# Editing a nanobody against inositol monophosphatase

The target is an inositol monophosphatase from Actinomycetota, possibly a single domain of the protein. The binding site is a largely helical surface, bordered by loops and strands.

Target sequence: MAELTSVLKSSSSDEEILFALRQGAGIAQAVASTITDWSFSGAVSGQYRADLSVNDAVLGAFSGFGCGVLSEESGATGVVPTSPSELGEGLVIVVDPIDGSTNASRGIPWYATALCAVDQHGPRVAVVAQLCAPHVEYVAIRGKGAWRNGLALTAHSERPMAESVIGVSGPPPALRPWWQFRALGSAALDLCLVAEGALDGYLDCDTHGVWDYLASLLICQEAGVHIADAFGRDLCHFGHSERRTPVAARGKENLQALCDLRTASS

Starting nanobody (VHH): EVQLVESGGGLVQPGGSLTLSCAASGFTFSRYFMAWYRQAPGKKRELVAFILTNGNGNYMDSVKGRFTISRDNAKNSVYLQMNSLRAEDTAVYYCAAIFGIGYEKSWGQGTLVTVSS

Modelled complex:
Amino acid sequence: MAELTSVLKSSSSDEEILFALRQGAGIAQAVASTITDWSFSGAVSGQYRADLSVNDAVLGAFSGFGCGVLSEESGATGVVPTSPSELGEGLVIVVDPIDGSTNASRGIPWYATALCAVDQHGPRVAVVAQLCAPHVEYVAIRGKGAWRNGLALTAHSERPMAESVIGVSGPPPALRPWWQFRALGSAALDLCLVAEGALDGYLDCDTHGVWDYLASLLICQEAGVHIADAFGRDLCHFGHSERRTPVAARGKENLQALCDLRTASS
Amino acid sequence: EVQLVESGGGLVQPGGSLTLSCAASGFTFSRYFMAWYRQAPGKKRELVAFILTNGNGNYMDSVKGRFTISRDNAKNSVYLQMNSLRAEDTAVYYCAAIFGIGYEKSWGQGTLVTVSS
């Protein structure tokens, strides 16, 4: 009976869900720190063997929780419906075992594991954990806030676009209304930099699977950052083949400007 | 204060078996995943196996099929049964609790396992 408290449902407390996600992130960090083989798996284009190793360990860590898991590397495990509204009393954990795995393979210290528990109302608890020094942890709980290493993240005023530093994934457009941009190689961590105020916004000039951004979406929202799909689609979904173009900014004016820029360049 | 005390190491011949124990205190043992790590001379400390709170064990490829991790929540103890030992298993073995993101691991002195003929 007591060990059944590890089963996660929508009725589970935020604290129990966070504890479970932290256990998974701790395992991801433990495995990643031992990896020396970053060769490609050969099974999926762009997939490293290390991605599979971290994925397998995280799925193992979650095997006793009785919830669905949607992972970049392995797809759906357990009950994963089409959308959050179909979950009822269930949970899905959306997992990117290693966001920025190319950075990891090259020794560039900007990659993370990203975990987001989702209930019928959307993202509920999020963890983004940097898998390399300095091992920063970002956490969010819907309706309760977001934290970086236990320090609360708070809303910041919107900076004019011409004074802004924007995180970018993929090749940026020719017209660049911002002051500077950073193409750091991990969407999950780049979005967390927006949440903490180090970046003023984020623009996806490519596309991303839900696992790349969903944990960071909640972290952004709880830190007062606006985030949307450039093309107006729902960002929270369970389609493994589906892609989105997340855009984030501190205010609605810059958000709209970045979305317009993205849609004009497509 | 978190304390983890490993024991049961020793000299064993290739193909032999050994059981390691770890006694834990200073935290609510039954709530945390536990892990065994090892560090061979000149190498980085590496994860060997971990165990969920419900007793489900997970293993790195290098030991899968040969090692079994187990726990006794009533005794605050975690164990590593090592079978079919090989020379490359020679290392100092450490247990750890997985406390989560930005976690600190308490490392004891470890317990030495030497696999030699």

Both chains are numbered sequentially, without an antibody numbering scheme. All structures and effects on binding come from computer modelling, not from measurement.

At the start, the binder's Phe33 (CDR1), Phe50 (CDR2) and Ile98 (CDR3) gather around target Ile27, and the two phenylalanines also reach target Ala61. To either side, binder Leu52 meets target Gly60 and Ala61, and binder Ile101 meets target Ala25 and Ala129. Each step edits the best design so far, called the template.

## Step 1: N58Y

N58Y, in CDR2, leaves predicted affinity about the same. Binder Asn58 only grazes target Gly60, whereas tyrosine rests against it. The closer contact brings no evident benefit, so the starting design remains the template.

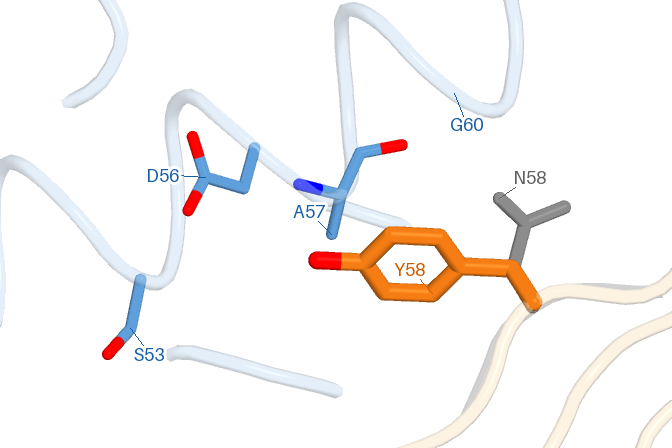
N58Y beside target Ser53, Asp56, Ala57 and Gly60, with the old side chain in gray, the new one in orange and target residues in blue. The close-ups each come from a single predicted structure, whose polar contacts are dashed; the text follows the consensus of the predictions, so the two can differ.

## Step 2: N54S and I98H

With N54S in CDR2 and I98H in CDR3, the modelled interaction gets much weaker. In the template, binder Asn54 brushes target Gly64, while binder Ile98 lies against target Gly26 and Ile27 and has a backbone hydrogen bond with target Gln23. The variant cannot be placed reliably, so its contacts are unknown. A polar histidine may suit this nonpolar patch poorly, but the edits cannot be judged separately. Neither is kept.

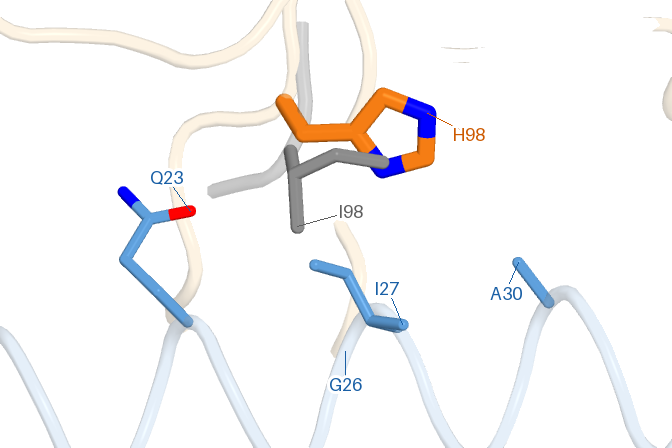
I98H with target Gln23, Gly26, Ile27 and Ala30.

## Step 3: I101Y

I101Y, in CDR3, gives higher predicted affinity. Tyrosine keeps isoleucine's contacts with target Ala25 and Ala129 and extends to Gln29, Gln130, His135, Val136 and Glu137. It hydrogen-bonds to the backbones of target Gln130 and His135, and its own backbone pairs with that of target Arg22.

A long ring with a polar tip appears well suited to bridging the helix and its neighbouring strands, even though binder Leu47 loses contact with target Ala30 and Val31. Tyr101 joins the template.

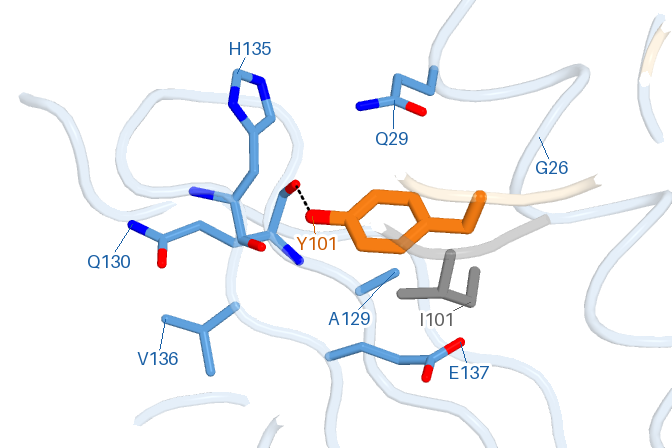
I101Y among target Gln29, Ala129, Gln130, His135, Val136 and Glu137.

## Step 4: N58V and Y103A

Pairing N58V in CDR2 with Y103A in CDR3 makes the modelled interaction stronger. Binder Val58 sits against target Gly60, as Asn58 does in this template, and binder position 103 has no lasting target contact before or after. The contacts do not explain the gain or show which edit supplies it. Both are carried forward.

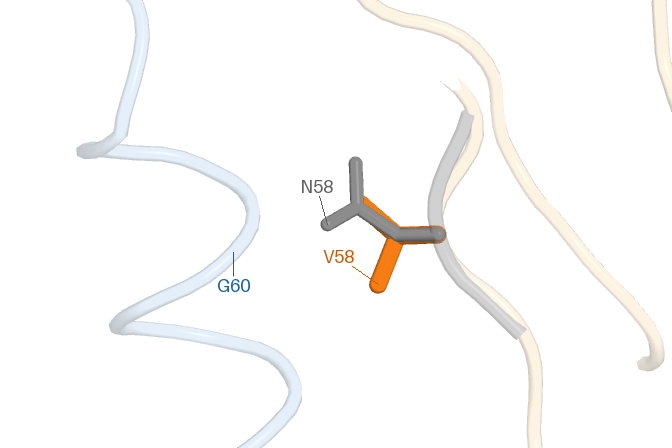
N58V next to target Gly60.

## Step 5: I98L

After I98L in CDR3, predicted affinity is much lower. Isoleucine contacts target Ile27 and has a backbone hydrogen bond with target Gln23, but leucine only skims the two. Binder Glu46, Phe50 and Val58 also lose their respective contacts with target Thr34, Ala61 and Gly60. Since these side chains are isomers, the likely issue is shape: moving the branch point may unsettle the wider interface. The template keeps Ile98.

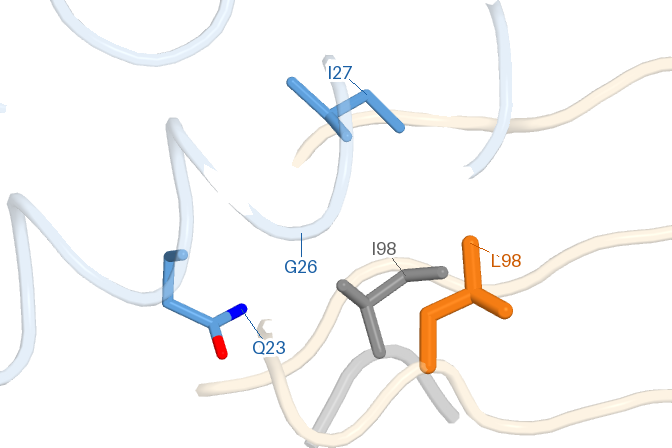
I98L alongside target Gln23, Gly26 and Ile27.

## Step 6: F50W

F50W, in CDR2, makes the modelled interaction much weaker. Phenylalanine covers target Ile27, Ala57 and Ala61, while tryptophan trades Ala61 for Val31. Binder Leu52 and Ile98 gain contacts, but binder Glu46 and Val58 part from target Thr34 and Gly60. The larger ring probably shifts how the nanobody sits on the helices, and it is not adopted.

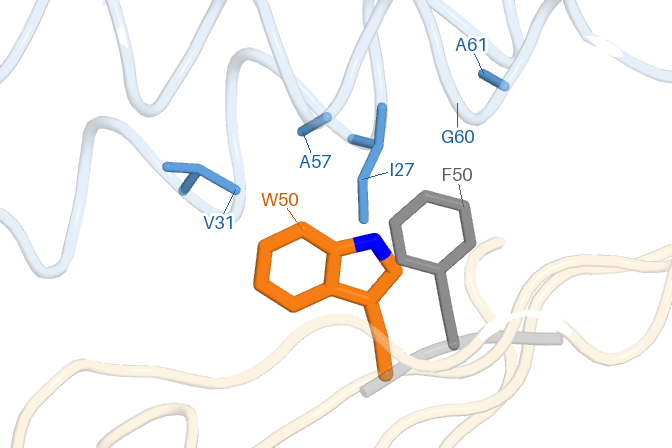
F50W with target Ile27, Val31, Ala57, Gly60 and Ala61.

## Step 7: F50G and I98N

Together, F50G in CDR2 and I98N in CDR3 lower predicted affinity sharply. Both original side chains lie against target Ile27. Binder Gly50 holds no steady contact, and Asn98 merely brushes target Gly26 and Ala30. Binder Phe33 also comes away from target Gln23 and Ala61. Stripping nonpolar surface from the centre of the interface is a plausible cause, though each edit's share is unknown. The template stands.

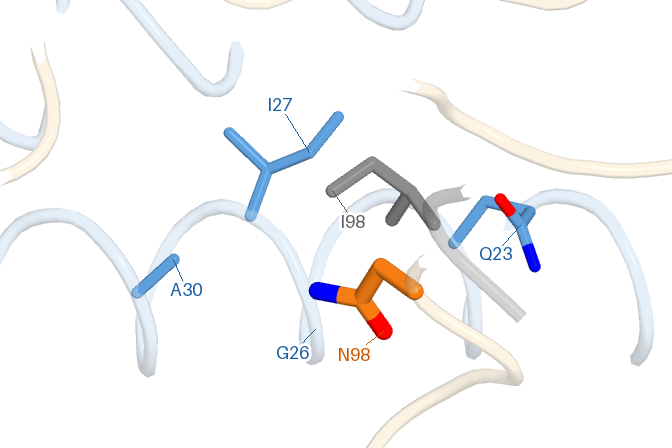
I98N near target Gln23, Gly26, Ile27 and Ala30.

## Step 8: L52Q

With L52Q in CDR2, the modelled interaction gets stronger. Leucine rests on target Ala61. Glutamine instead hydrogen-bonds to the backbones of target Gly60 and Ser63 and to the Ser63 side chain, and lies against target Phe65. Binder Phe33 now reaches that phenylalanine too, and binder Phe50 reaches target Gly60.

Where a helix gives way to a loop, backbone groups are often free to pair with an amide, which may explain the gain. It comes despite binder Ile98 losing its bond to target Gln23, and binder Asp61 approaching the like-charged target Asp56. Gln52 enters the template.

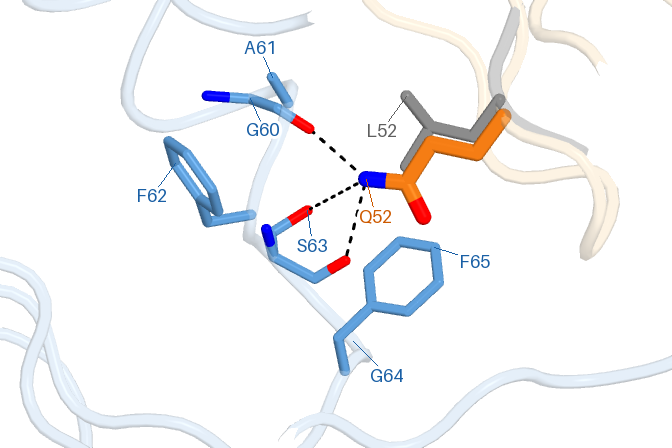
L52Q beside the target stretch from Gly60 to Phe65.

## Step 9: Q52L and F99P

Q52L in CDR2 and F99P in CDR3 yield much lower predicted affinity. Binder Leu52 returns to target Ala61 without glutamine's hydrogen bonds. Binder Pro99 meets target Phe19, Arg22 and Gln23, where Phe99 has no stable contact, but binder Tyr101 loses its backbone bond to target Arg22 and its contact with Ala25. Q52L alone would just restore the previous template, so the large drop suggests that proline adds a cost, perhaps by constraining CDR3. Both edits are dropped.

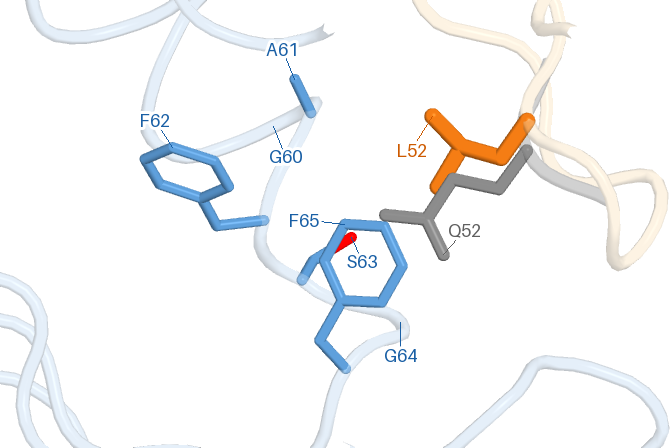
Q52L with target Gly60, Ala61, Ser63 and Phe65.

## Step 10: I98L and Y101T

The CDR3 edits I98L and Y101T weaken the modelled interaction. Binder Leu98 retains the contact with target Ile27. Binder Thr101 hydrogen-bonds to target Arg22 and Glu137 but lacks tyrosine's reach to Ala129, Gln130, His135 and Val136, which probably contributes to the loss. The drop is smaller than for I98L alone on the earlier template, hinting that leucine's cost depends on its surroundings. The template is unchanged.

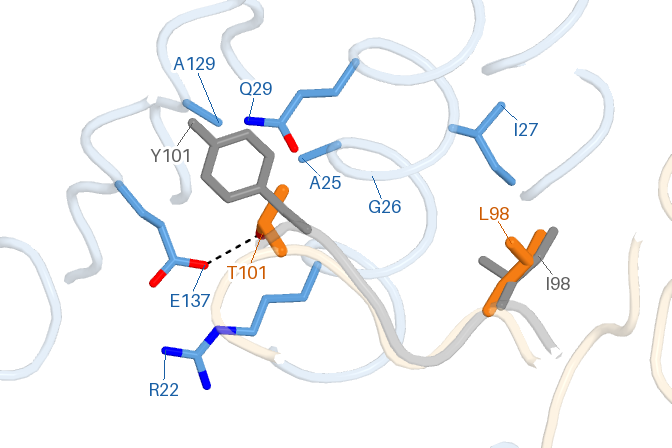
Y101T and I98L with target Arg22, Ala25, Ile27, Gln29, Ala129 and Glu137.

## Step 11: Y32W and G100S

When Y32W in CDR1 accompanies G100S in CDR3, predicted affinity is far lower. Binder Trp32 keeps tyrosine's contact with target Phe19 and adds Gln23. Binder Gly100 lightly touches target Arg22, Gln23 and Gly26, whereas serine settles against Arg22. Further away, binder Phe33, Phe50 and Gln52 each lose a contact around the target's Gly60 to Phe65 stretch. Extra bulk on one side may loosen the other. Neither edit is retained.

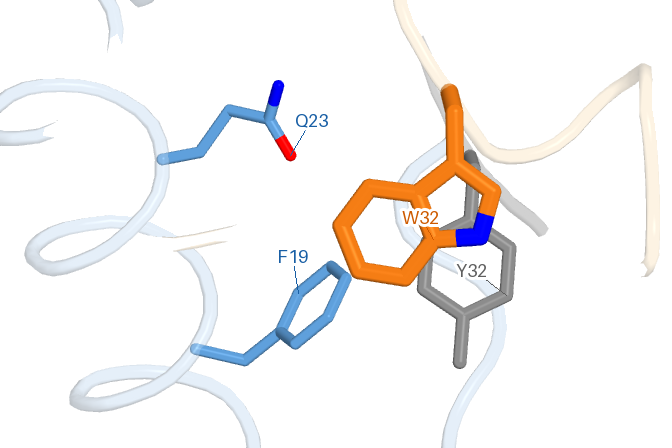
Y32W next to target Phe19 and Gln23.

## Step 12: Q52M and G55Y

Q52M and G55Y, both in CDR2, leave the modelled interaction far weaker. Methionine lies on target Gly60 and Ala61 but makes none of glutamine's hydrogen bonds. Binder Tyr55 reaches target Met1, where glycine has no regular partner. The result fits a preference for an amide at binder position 52, although replacing a flexible glycine could also hurt. The template stays as it is.

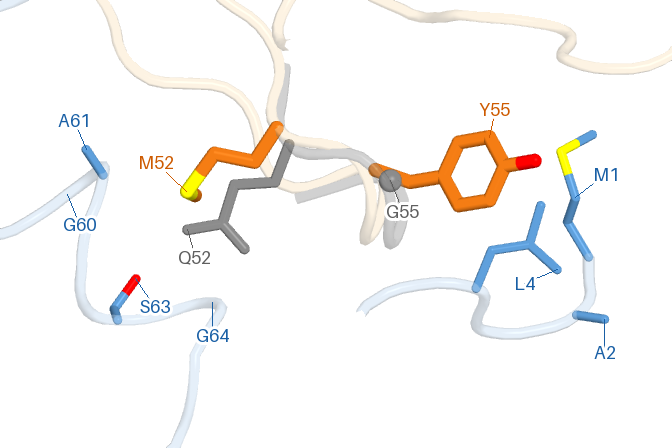
Q52M and G55Y with target Met1, Gly60, Ala61 and Ser63.

## Step 13: G102L

G102L, in CDR3, lowers predicted affinity. Glycine makes only glancing contact with target Gln29. Leucine leans on target His135, and binder Tyr101 loses its hydrogen bond to that residue's backbone. The new contact seems to displace a more useful one, so Gly102 remains.

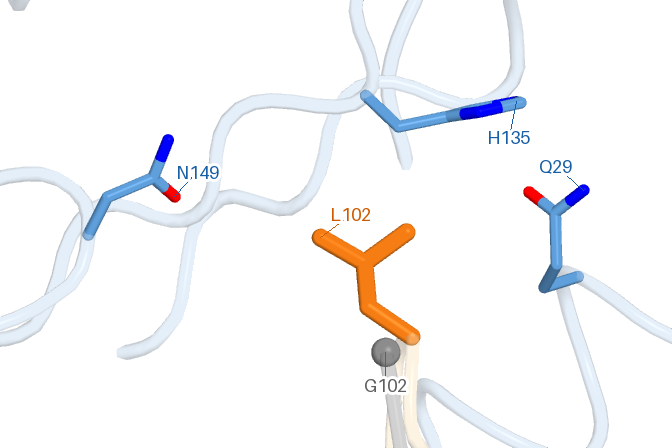
G102L near target Gln29, His135 and Asn149.

## Step 14: F50T and Y101F

With F50T in CDR2 and Y101F in CDR3, the modelled interaction becomes much weaker. Binder Thr50 holds target Ile27 but gives up Ala57, Gly60 and Ala61. Binder Phe101 preserves most of tyrosine's packing but, lacking the hydroxyl, loses the bonds to the backbones of target Gln130 and His135. Binder Gln52 and Val58 lose contacts as well. Either edit could account for the decline, and neither goes forward.

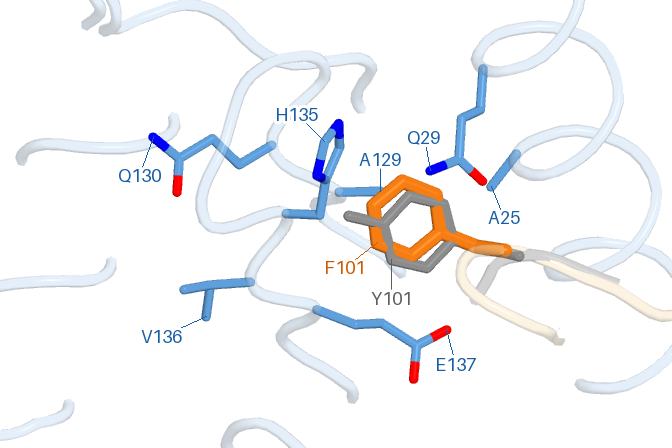
Y101F among target Ala25, Gln29, Ala129, Gln130, His135 and Glu137.

## Step 15: F50W and G100M

Combining F50W in CDR2 with G100M in CDR3 gives much lower predicted affinity. Binder Trp50 stays on target Ile27 and Ala57 but leaves Gly60 and Ala61. Binder Met100 has no persistent contact in place of glycine's light ones, and binder Gln52 loses part of its hold on target Ser63 and Phe65. F50W alone causes a large drop in step 6, so this says little about methionine. Both edits are set aside.

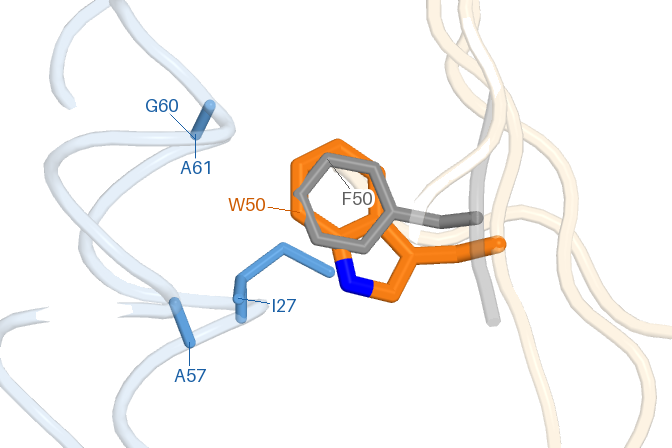
F50W beside target Ile27, Ala57, Gly60 and Ala61.

## The design with L52Q, N58V, I101Y and Y103A

The best design overall is the template from step 8, whose predicted affinity is much higher than that of the start. Its interface is modelled with confidence.

Final sequence: EVQLVESGGGLVQPGGSLTLSCAASGFTFSRYFMAWYRQAPGKKRELVAFIQTNGNGVYMDSVKGRFTISRDNAKNSVYLQMNSLRAEDTAVYYCAAIFGYGAEKSWGQGTLVTVSS

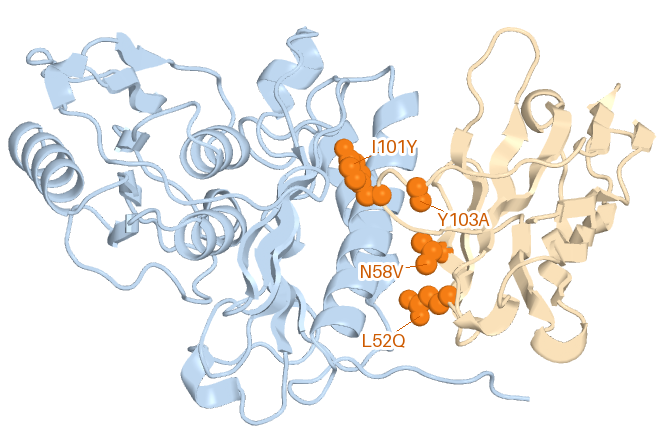
The whole final complex, with the target in pale blue, the binder in pale orange and the L52Q, N58V, I101Y and Y103A side chains as orange spheres.

## What this target wants from a binder

The predictions favor a nonpolar centre, with binder Phe33, Phe50 and Ile98 around target Ile27. Shape appears to matter there, since even the conservative edits F50W and I98L each greatly weaken the modelled interaction.

On the flanks, they favor side chains that hydrogen-bond to the target's backbone: glutamine at binder position 52 for target Gly60 and Ser63, and tyrosine at binder position 101 for target Gln130 and His135. Binder Val58 and Ala103 are supported only as a pair.

The predictions argue against resizing binder Phe50, replacing Ile98 or putting leucine at 102. More tentatively, because these edits never appear alone, they discourage tryptophan at 32, proline at 99 and replacing Gly55 or Gly100. An added contact often accompanies lower predicted affinity when established ones are lost, so each edit is best judged across the whole interface.